# Nanobody variants against a DUF2845 domain-containing protein

A methionine, its flexible, nonpolar side chain projecting from a β-strand, marked the site on this target, a DUF2845 domain-containing protein from *Marinobacterium stanieri*. All structures and binding outcomes below were computed, and none was measured.

Target sequence: MRLVTAVSTAILAAAVSLPATAASVRIDNKIISTGKPASELSSLGRRTYSEMGRVCKRPSNSSCSDSRSGWGRIYQFSKDGRSFTAHVYDGTIVYIKENR

Starting nanobody: EVQLVESGGGLVQTGDSLRLSCAASGSIDSINEAAWFRQAPGKQRELVARVDTSGSIKYADFAKVRFTISRDTAKQTVYLQMSSLRPEDTAVYYCAVFDDWRNYWGQGTQVTVSS

Predicted starting complex, target first:
């Protein structure tokens, strides 16, 4: 005679991933964020620098390995005494900050 | 919309020369920078040469003696003259054009150098 059946209640552990921290800047009532199309960079004013360079392939607020990098563009902008840096890969903003 | 069409690739022998062409079509106001890249099987894509509107040119180390980038602004065409080709130059060669905020890539042209 075998005792049957422990009903195991599986507690569903929702894996709470920390949300990816999107880097963003705010200007003229707009928020320009990583993950957005590069055309949104036109809101940052005059482009003061543009160079081809290796950048992260995906939105990142930190450095990435060479295998996660590719050929993109590095920009700087100036508007109303403020200055910004942005990187673009494959048409997408992958890094953005306001310079001090 | 801009499309880039590469041509001039093919199978050649060691020591041969090839001229790659990249023609831009569509509405493009200006080409701020043009470049050639290459990608060999199992390798990352690497810069070969680039040129900007001022005529400033930069070559990768492997390219600066044997390859010449040039452009014809009237035809919106960018060239890569390759000479003294070697088997290690075997790769897909990609044209890239940068116009303001937009980056355009061609689909690539195969260059194969036999020994």
């Amino acid at each position: 005679m075998r005792l049957v059946t422990a009903v195991s209640t599986a507690i569903l552990a929702a894996a709470v991933s920390l949300p990816a921290t999107a880097a963003s800047v705010r200007i003229d009532n707009k928020i320009i964020s990583t993950g957005k199309p590069a055309s949104e960079l036109s809101s940052l004013g005059r482009r003061t620098y543009s160079e081809m360079g290796r950048v992260c392939k995906r939105p990142s607020n930190s450095s990435c390995s060479d295998s996660r990098s590719g050929w993109g563009r590095i920009y700087q902008f100036s508007k109303d005494g403020r200055s910004f840096t942005a990187h673009v890969y494959d048409g997408t903003i992958v890094y953005i900050k306001e310079n001090r | 919309e801009v499309q880039l069409v590469e041509s001039g690739g093919g199978l050649v022998q060691t020591g041969d020369s090839l001229r790659l062409s990249c023609a831009a079509s569509g509405s493009i106001d200006s080409i701020n920078e043009a470049a050639w890249f290459r990608q060999a099987p199992g390798k990352q894509r690497e810069l070969v040469a680039r040129v900007d509107t001022s005529g400033s040119i930069k070559y990768a180390d492997f390219a600066k003696v044997r390859f010449t980038i040039s452009r014809d602004t009237a035809k919106q065409t960018v060239y890569l003259q390759m000479s003294s080709l070697r088997p290690e130059d075997t790769a897909v060669y990609y044209c890239a054009v940068f116009d303001d905020w937009r980056n355009y890539w061609g689909q690539g042209t195969q260059v194969t150098v036999s020994s």

Numbering is sequential along each chain, not by an antibody scheme. All mutations were in the binder, and each variant was built on and compared with the best design so far, the incumbent.

Initially, binder E33, A35, F37, R50 and F98 surrounded the target's methionine, M52. The binder's framework met target W71, while W101, in its CDR3 loop, lay between a target helix and nearby strands.

## 1. F98Y+N103D

In CDR3, F98 packed against target M52 and R73, and N103 grazed R73. For this variant, the predicted strength of binding grew, and it became the incumbent.

Y98 stayed against R73 and hydrogen-bonded to target R47 and Y75, while D103 packed on M52 and formed a salt bridge with R73. Binder D100 lost its backbone hydrogen bond to Y75. Either the new hydroxyl or the new negative charge may have suited this arginine-rich surface.

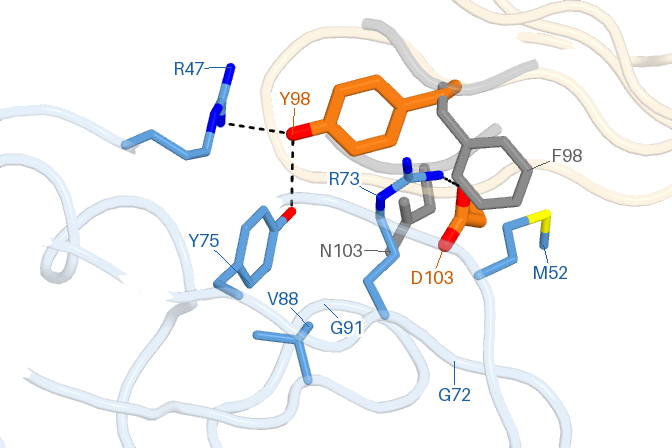
F98Y+N103D near target R47, M52, R73 and Y75, with old side chains gray, new ones orange and target residues blue. Only one of the repeated predictions is pictured each time, with dashes for its possible hydrogen bonds; the text counts only contacts that most of the models share.

## 2. S54D+W101Y

Binder S54, in CDR2, had no steady contact, whereas W101 touched target A38, S39, L41, S42, R47, Y75 and F77. With these mutations, predicted binding weakened sharply.

No reliable pose emerged, so the added charge and the smaller ring could not be judged separately.

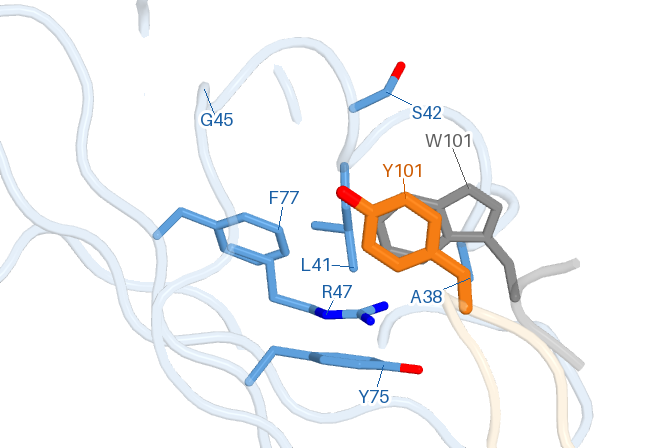
W101Y near target L41, S42, Y75 and F77.

## 3. D99F+W101Y

Binder D99 made no lasting contact, and W101 occupied the pocket between target helix and strands. The variant yielded a large gain in predicted affinity and became the incumbent.

Y101 kept the tryptophan's packing partners except R47 and added a backbone hydrogen bond to target Y75. F99 remained off the interface but may have influenced the loop's shape. Tyrosine could evidently fit, so the previous loss probably reflected S54D or a need for F99.

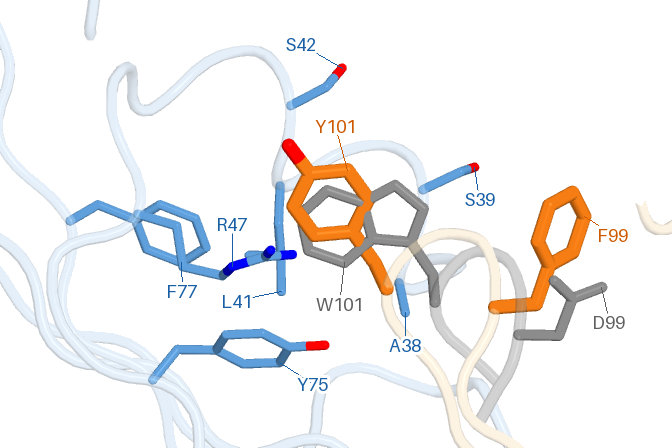
D99F+W101Y near target A38, L41, Y75 and F77.

## 4. R50Q+D100I

Binder R50, in CDR2, formed a salt bridge with target E51, and D100 brushed target S39. The mutations rendered the binder far less potent in the prediction.

The complex could not be modelled with confidence. Glutamine lacks the charge that complemented E51, a plausible cost, although isoleucine may also have disturbed CDR3.

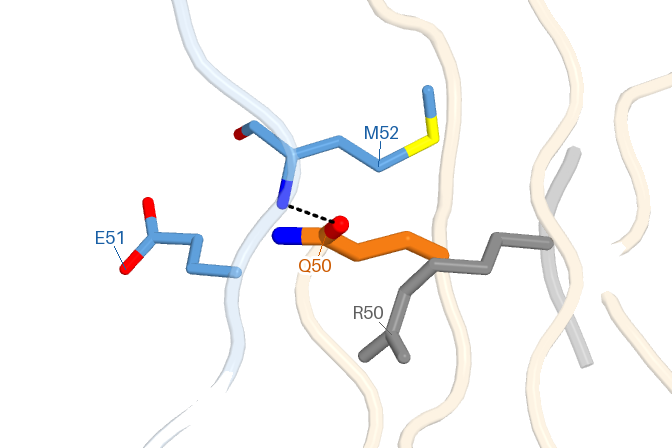
R50Q near target E51 and M52.

## 5. Y98L+Y101S

Binder Y98 hydrogen-bonded to target R47 and Y75 and packed on R73 and Y75, while Y101 filled the pocket. The model expected binding to fall steeply.

It found no dependable pose. Serine is probably too small to replace a ring against target L41 and F77, but leucine's share was unresolved.

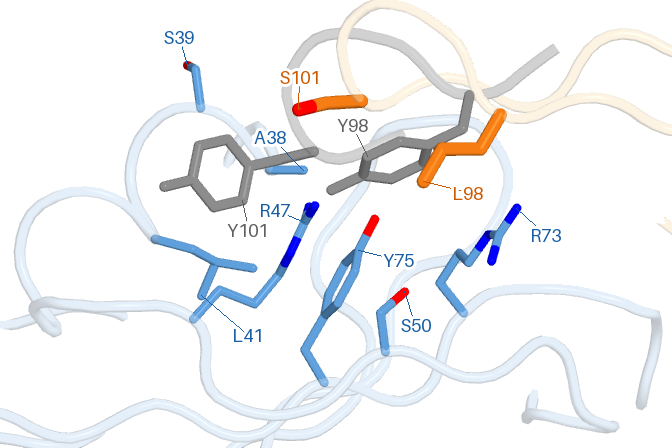
Y98L+Y101S near target L41, R47, R73 and Y75.

## 6. E33Y+R102L

Binder E33, in CDR1, paired with target R73, while R102 paired with target D90 and packed on G91. The mutant was predicted to bind about as well as the incumbent, which was retained.

Y33 packed on target E51, M52 and R73, hydrogen-bonding to E51 and the M52 backbone. L102 made only glancing contact. The tyrosine's broader contact may have offset the lost salt bridges.

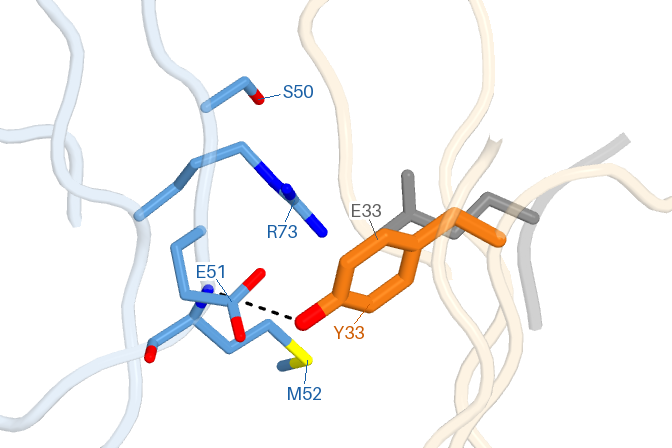
E33Y near target E51, M52 and R73.

## 7. A96V+Y98L

In CDR3, A96 scarcely reached target M52, and Y98 engaged target R47, R73 and Y75. For this variant, the computed strength of binding grew, making it the incumbent.

V96 now packed on M52, plausibly because its extra methyl groups closed a gap. L98 kept only the packing on R73, and Y101 lost contact with target S39. The Y98 hydrogen bonds were thus dispensable here, pointing to Y101S as the likelier liability in variant 5.

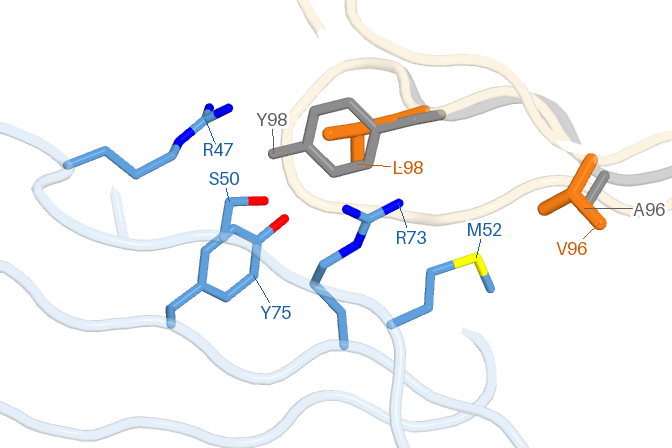
A96V+Y98L near target M52, R73 and Y75.

## 8. R102P+D103E

Binder R102 bridged to target D90, and D103 contacted target M52 and R73. With these mutations, modelled binding weakened greatly.

No confident arrangement resulted. Proline may have distorted the loop, or the longer glutamate may have misplaced its charge.

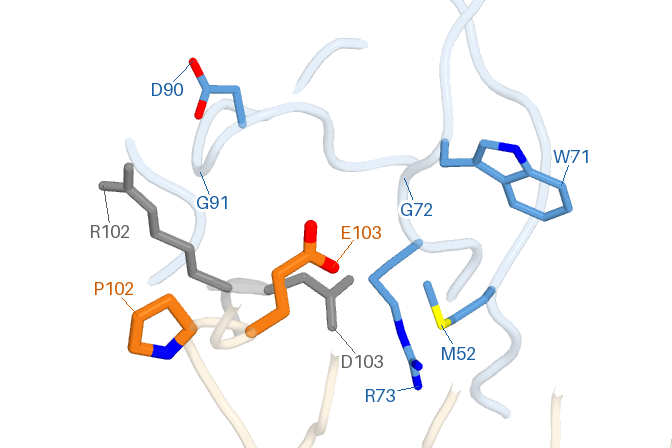
R102P+D103E near target M52, R73 and D90.

## 9. R50Y+Y101F

Binder R50 paired with target E51, and Y101 sat in the pocket, with a backbone hydrogen bond to target Y75. The variant showed a large loss of predicted affinity.

Y50 packed on target M52 and hydrogen-bonded to target R73 and the S50 backbone. F101 kept most of its packing but lost the hydrogen bond. Binder E33 and K58 gained salt bridges to target R47 and E51, respectively, while R102 left target D90 and G91, and D103 left M52. This suggested a shifted pose whose new contacts did not compensate.

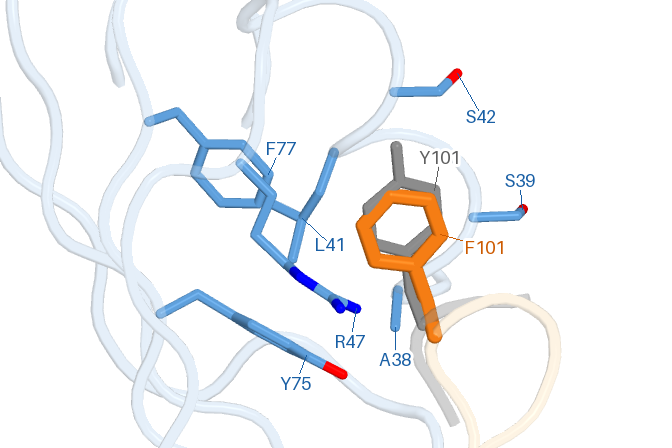
Y101F near target L41, R47, Y75 and F77.

## 10. E33F+D100Y

Binder E33 paired with target R73, and D100 lightly touched target S39. The mutations left the binder about equally potent in the prediction, and the incumbent stayed.

F33 packed on target M52 and R73, while Y100 packed on S39 and made a backbone hydrogen bond to target R47. Binder D103 lost its M52 contact. As in variant 6, a ring at position 33 may have substituted for the salt bridge.

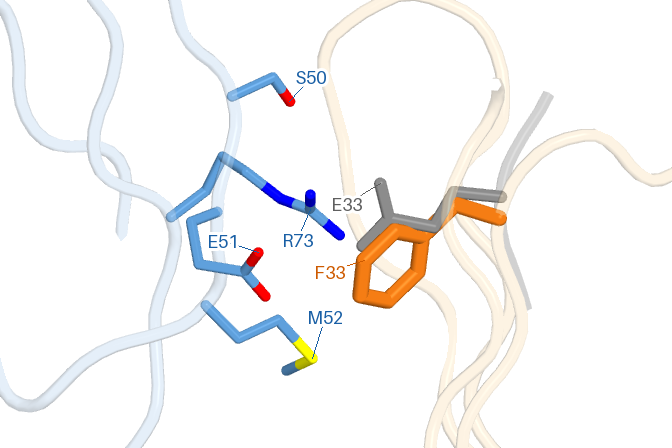
E33F near target M52 and R73.

## 11. L98W+D100H

Binder L98 rested on target R73, and D100 skimmed target S39. The model expected binding to fall markedly.

The pose was uncertain. Tryptophan may have been too bulky beside R73, although histidine could also have contributed.

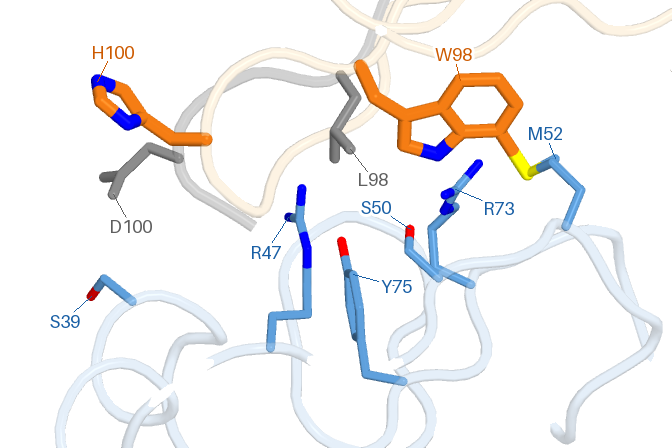
L98W+D100H near target S39, R47 and R73.

## 12. I28T+Y101S

Binder I28, in CDR1, had no persistent contact, whereas Y101 lay against target A38, L41, S42, R47, Y75 and F77. The mutant was predicted to bind far less avidly than the incumbent.

Neither new residue held a steady contact. Binder R102 also left target G91, and D103 and W105 left target M52. The ring at 101 therefore appeared to anchor the surrounding loop, although I28T was not tested alone.

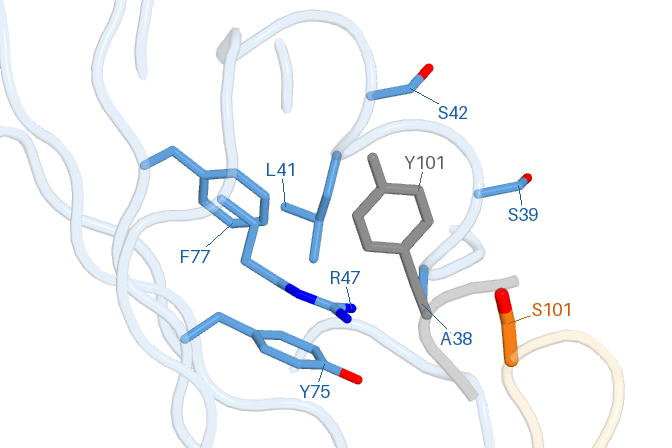
Y101S near target L41, Y75 and F77.

## 13. R50Y+L98V

Binder R50 paired with target E51, and L98 packed on target R73. For this variant, the predicted strength of binding shrank drastically.

No trustworthy pose remained. Losing the arginine's charge may again have mattered, and the shorter valine may have reached R73 poorly.

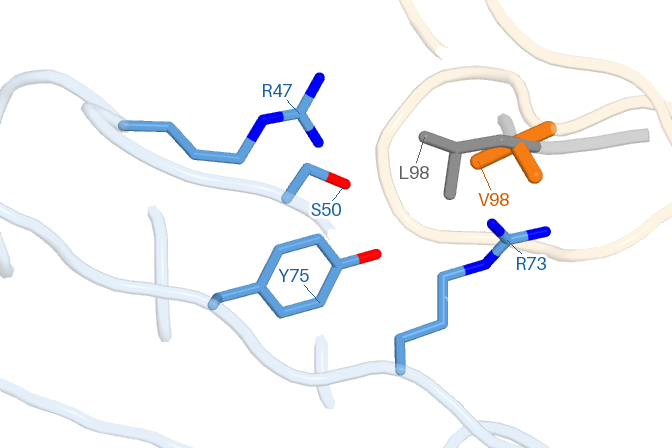
L98V near target R47, R73 and Y75.

## 14. Y101G+R102F

Binder Y101 filled the pocket, and R102 contacted target D90 and G91. With these mutations, computed binding weakened severely.

The binder could not be placed reliably. Glycine presumably emptied the pocket and loosened the loop, while phenylalanine offered D90 no charge.

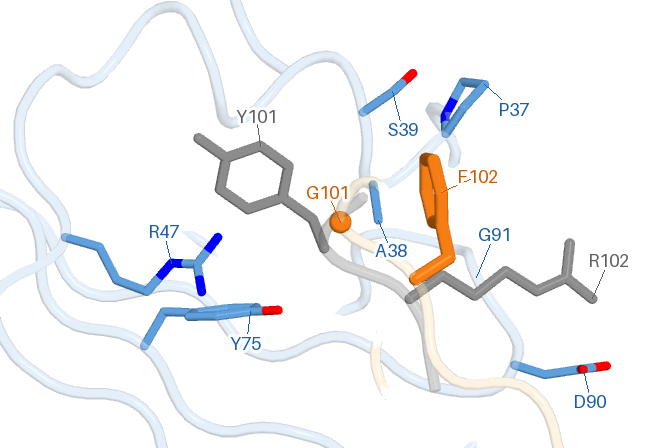
Y101G+R102F, laid onto the earlier design's pose, near target A38, Y75 and D90.

## 15. E33L+L98V

Binder E33 and L98 both met target R73, through charge and packing respectively. The variant gave a large loss of predicted affinity.

Its pose was unresolved. Leucine offers an arginine neither a countercharge nor a flat ring, and valine may have further reduced the packing.

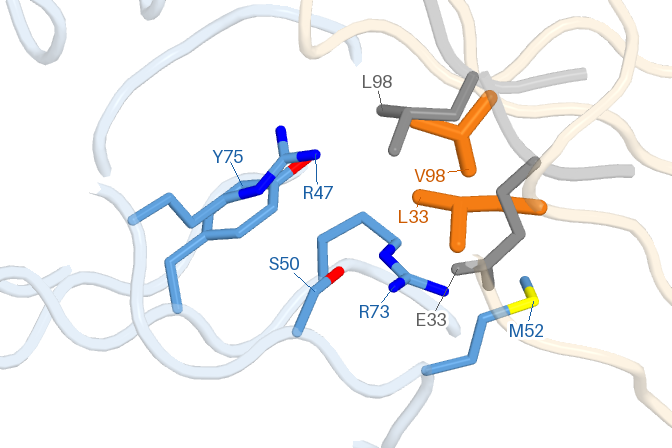
E33L+L98V near target M52 and R73.

## 16. E33L+D103Q

Binder E33 and D103 each formed a salt bridge with target R73. The mutations made the binder much less potent in the prediction.

No credible pose was obtained, plausibly because R73 had lost both acidic partners.

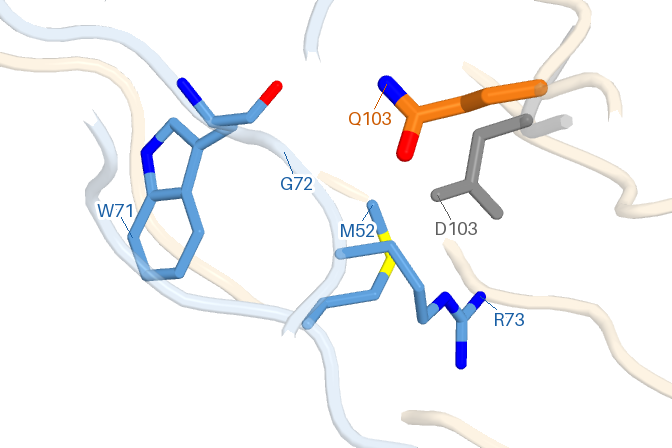
D103Q, laid onto the earlier design's pose, near target M52, W71 and R73.

## 17. L98I+D100H

Binder L98 lay against target R73, while D100 only just reached target S39. The model expected binding to fall sharply.

It settled on no clear pose. Isoleucine's branching near the backbone may have fitted poorly, but D100H, shared with variant 11, was also suspect.

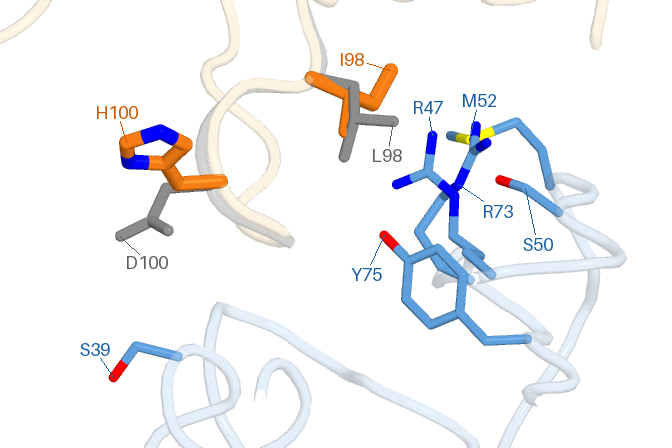
L98I+D100H near target S39, R47 and R73.

## 18. Y101F+D103Q

Binder Y101 held the pocket beside target Y75, and D103 touched target M52 and R73. The mutant was expected to bind far less avidly than the incumbent.

No pose was well supported. Removing either the tyrosine hydroxyl or the charge facing R73 could have been responsible.

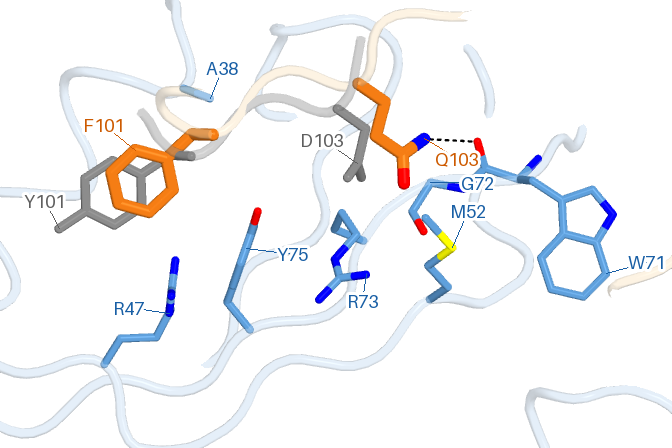
Y101F+D103Q near target M52, R73 and Y75.

## 19. E33D+D103P

Binder E33 and D103 both paired with target R73. For this variant, the modelled strength of binding shrank greatly.

The binder had no dependable placement. Aspartate may have been too short at 33, while proline removed a charge and constrained the backbone.

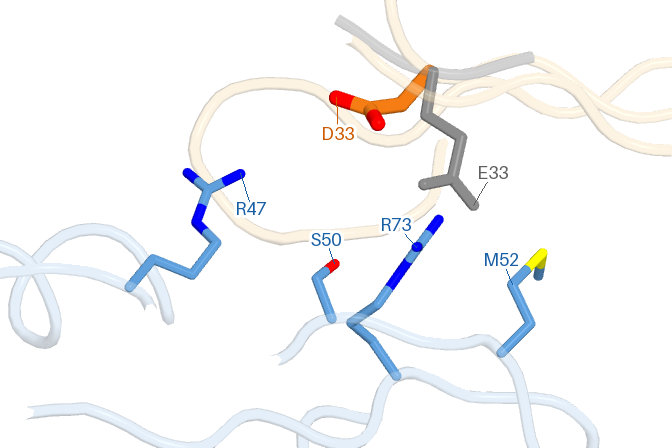
E33D, laid onto the earlier design's pose, near target R47, M52 and R73.

## Final design and target preferences

Variant 7 was the best overall, carrying A96V+F98L+D99F+W101Y+N103D relative to the start. Its modelled interface was confident, and its predicted binding was far stronger than the starting nanobody's.

Final sequence: EVQLVESGGGLVQTGDSLRLSCAASGSIDSINEAAWFRQAPGKQRELVARVDTSGSIKYADFAKVRFTISRDTAKQTVYLQMSSLRPEDTAVYYCVVLFDYRDYWGQGTQVTVSS

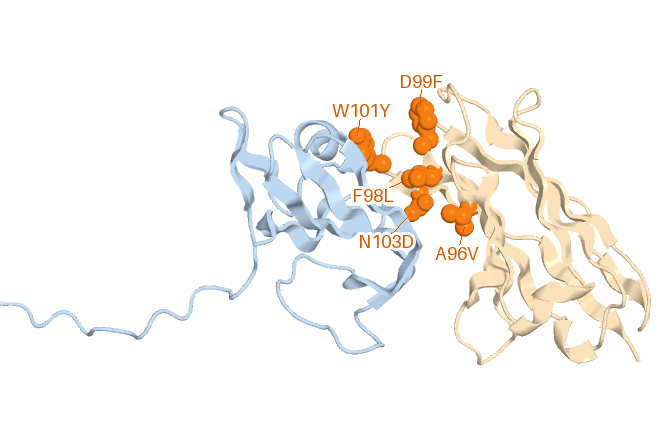
The final complex, with the target pale blue, the binder pale orange and side chains differing from the start as orange spheres.

Because mutations came in pairs, preferences at single positions remain inferences. The predictions favored an aromatic anchor at binder position 101, preferably tyrosine alongside F99, in the pocket lined by target A38, L41, S42, R47, Y75 and F77. They also favored nonpolar cover for target M52 from binder F37, V96 and W105, with F37, R45 and W105 against target W71.

Around target R73, the favored arrangement was aspartate at binder position 103, leucine at 98 and glutamate at 33, where aromatic rings were also tolerated. Binder R50 and R102 complemented target E51 and D90, although the latter pair could be lost alongside E33Y.

The predictions disfavored variants that put serine, glycine or phenylalanine at 101, replaced R50 or D103, or introduced proline at 102. The same held for those with valine, isoleucine or tryptophan at 98, leucine or aspartate at 33, or histidine or isoleucine at 100.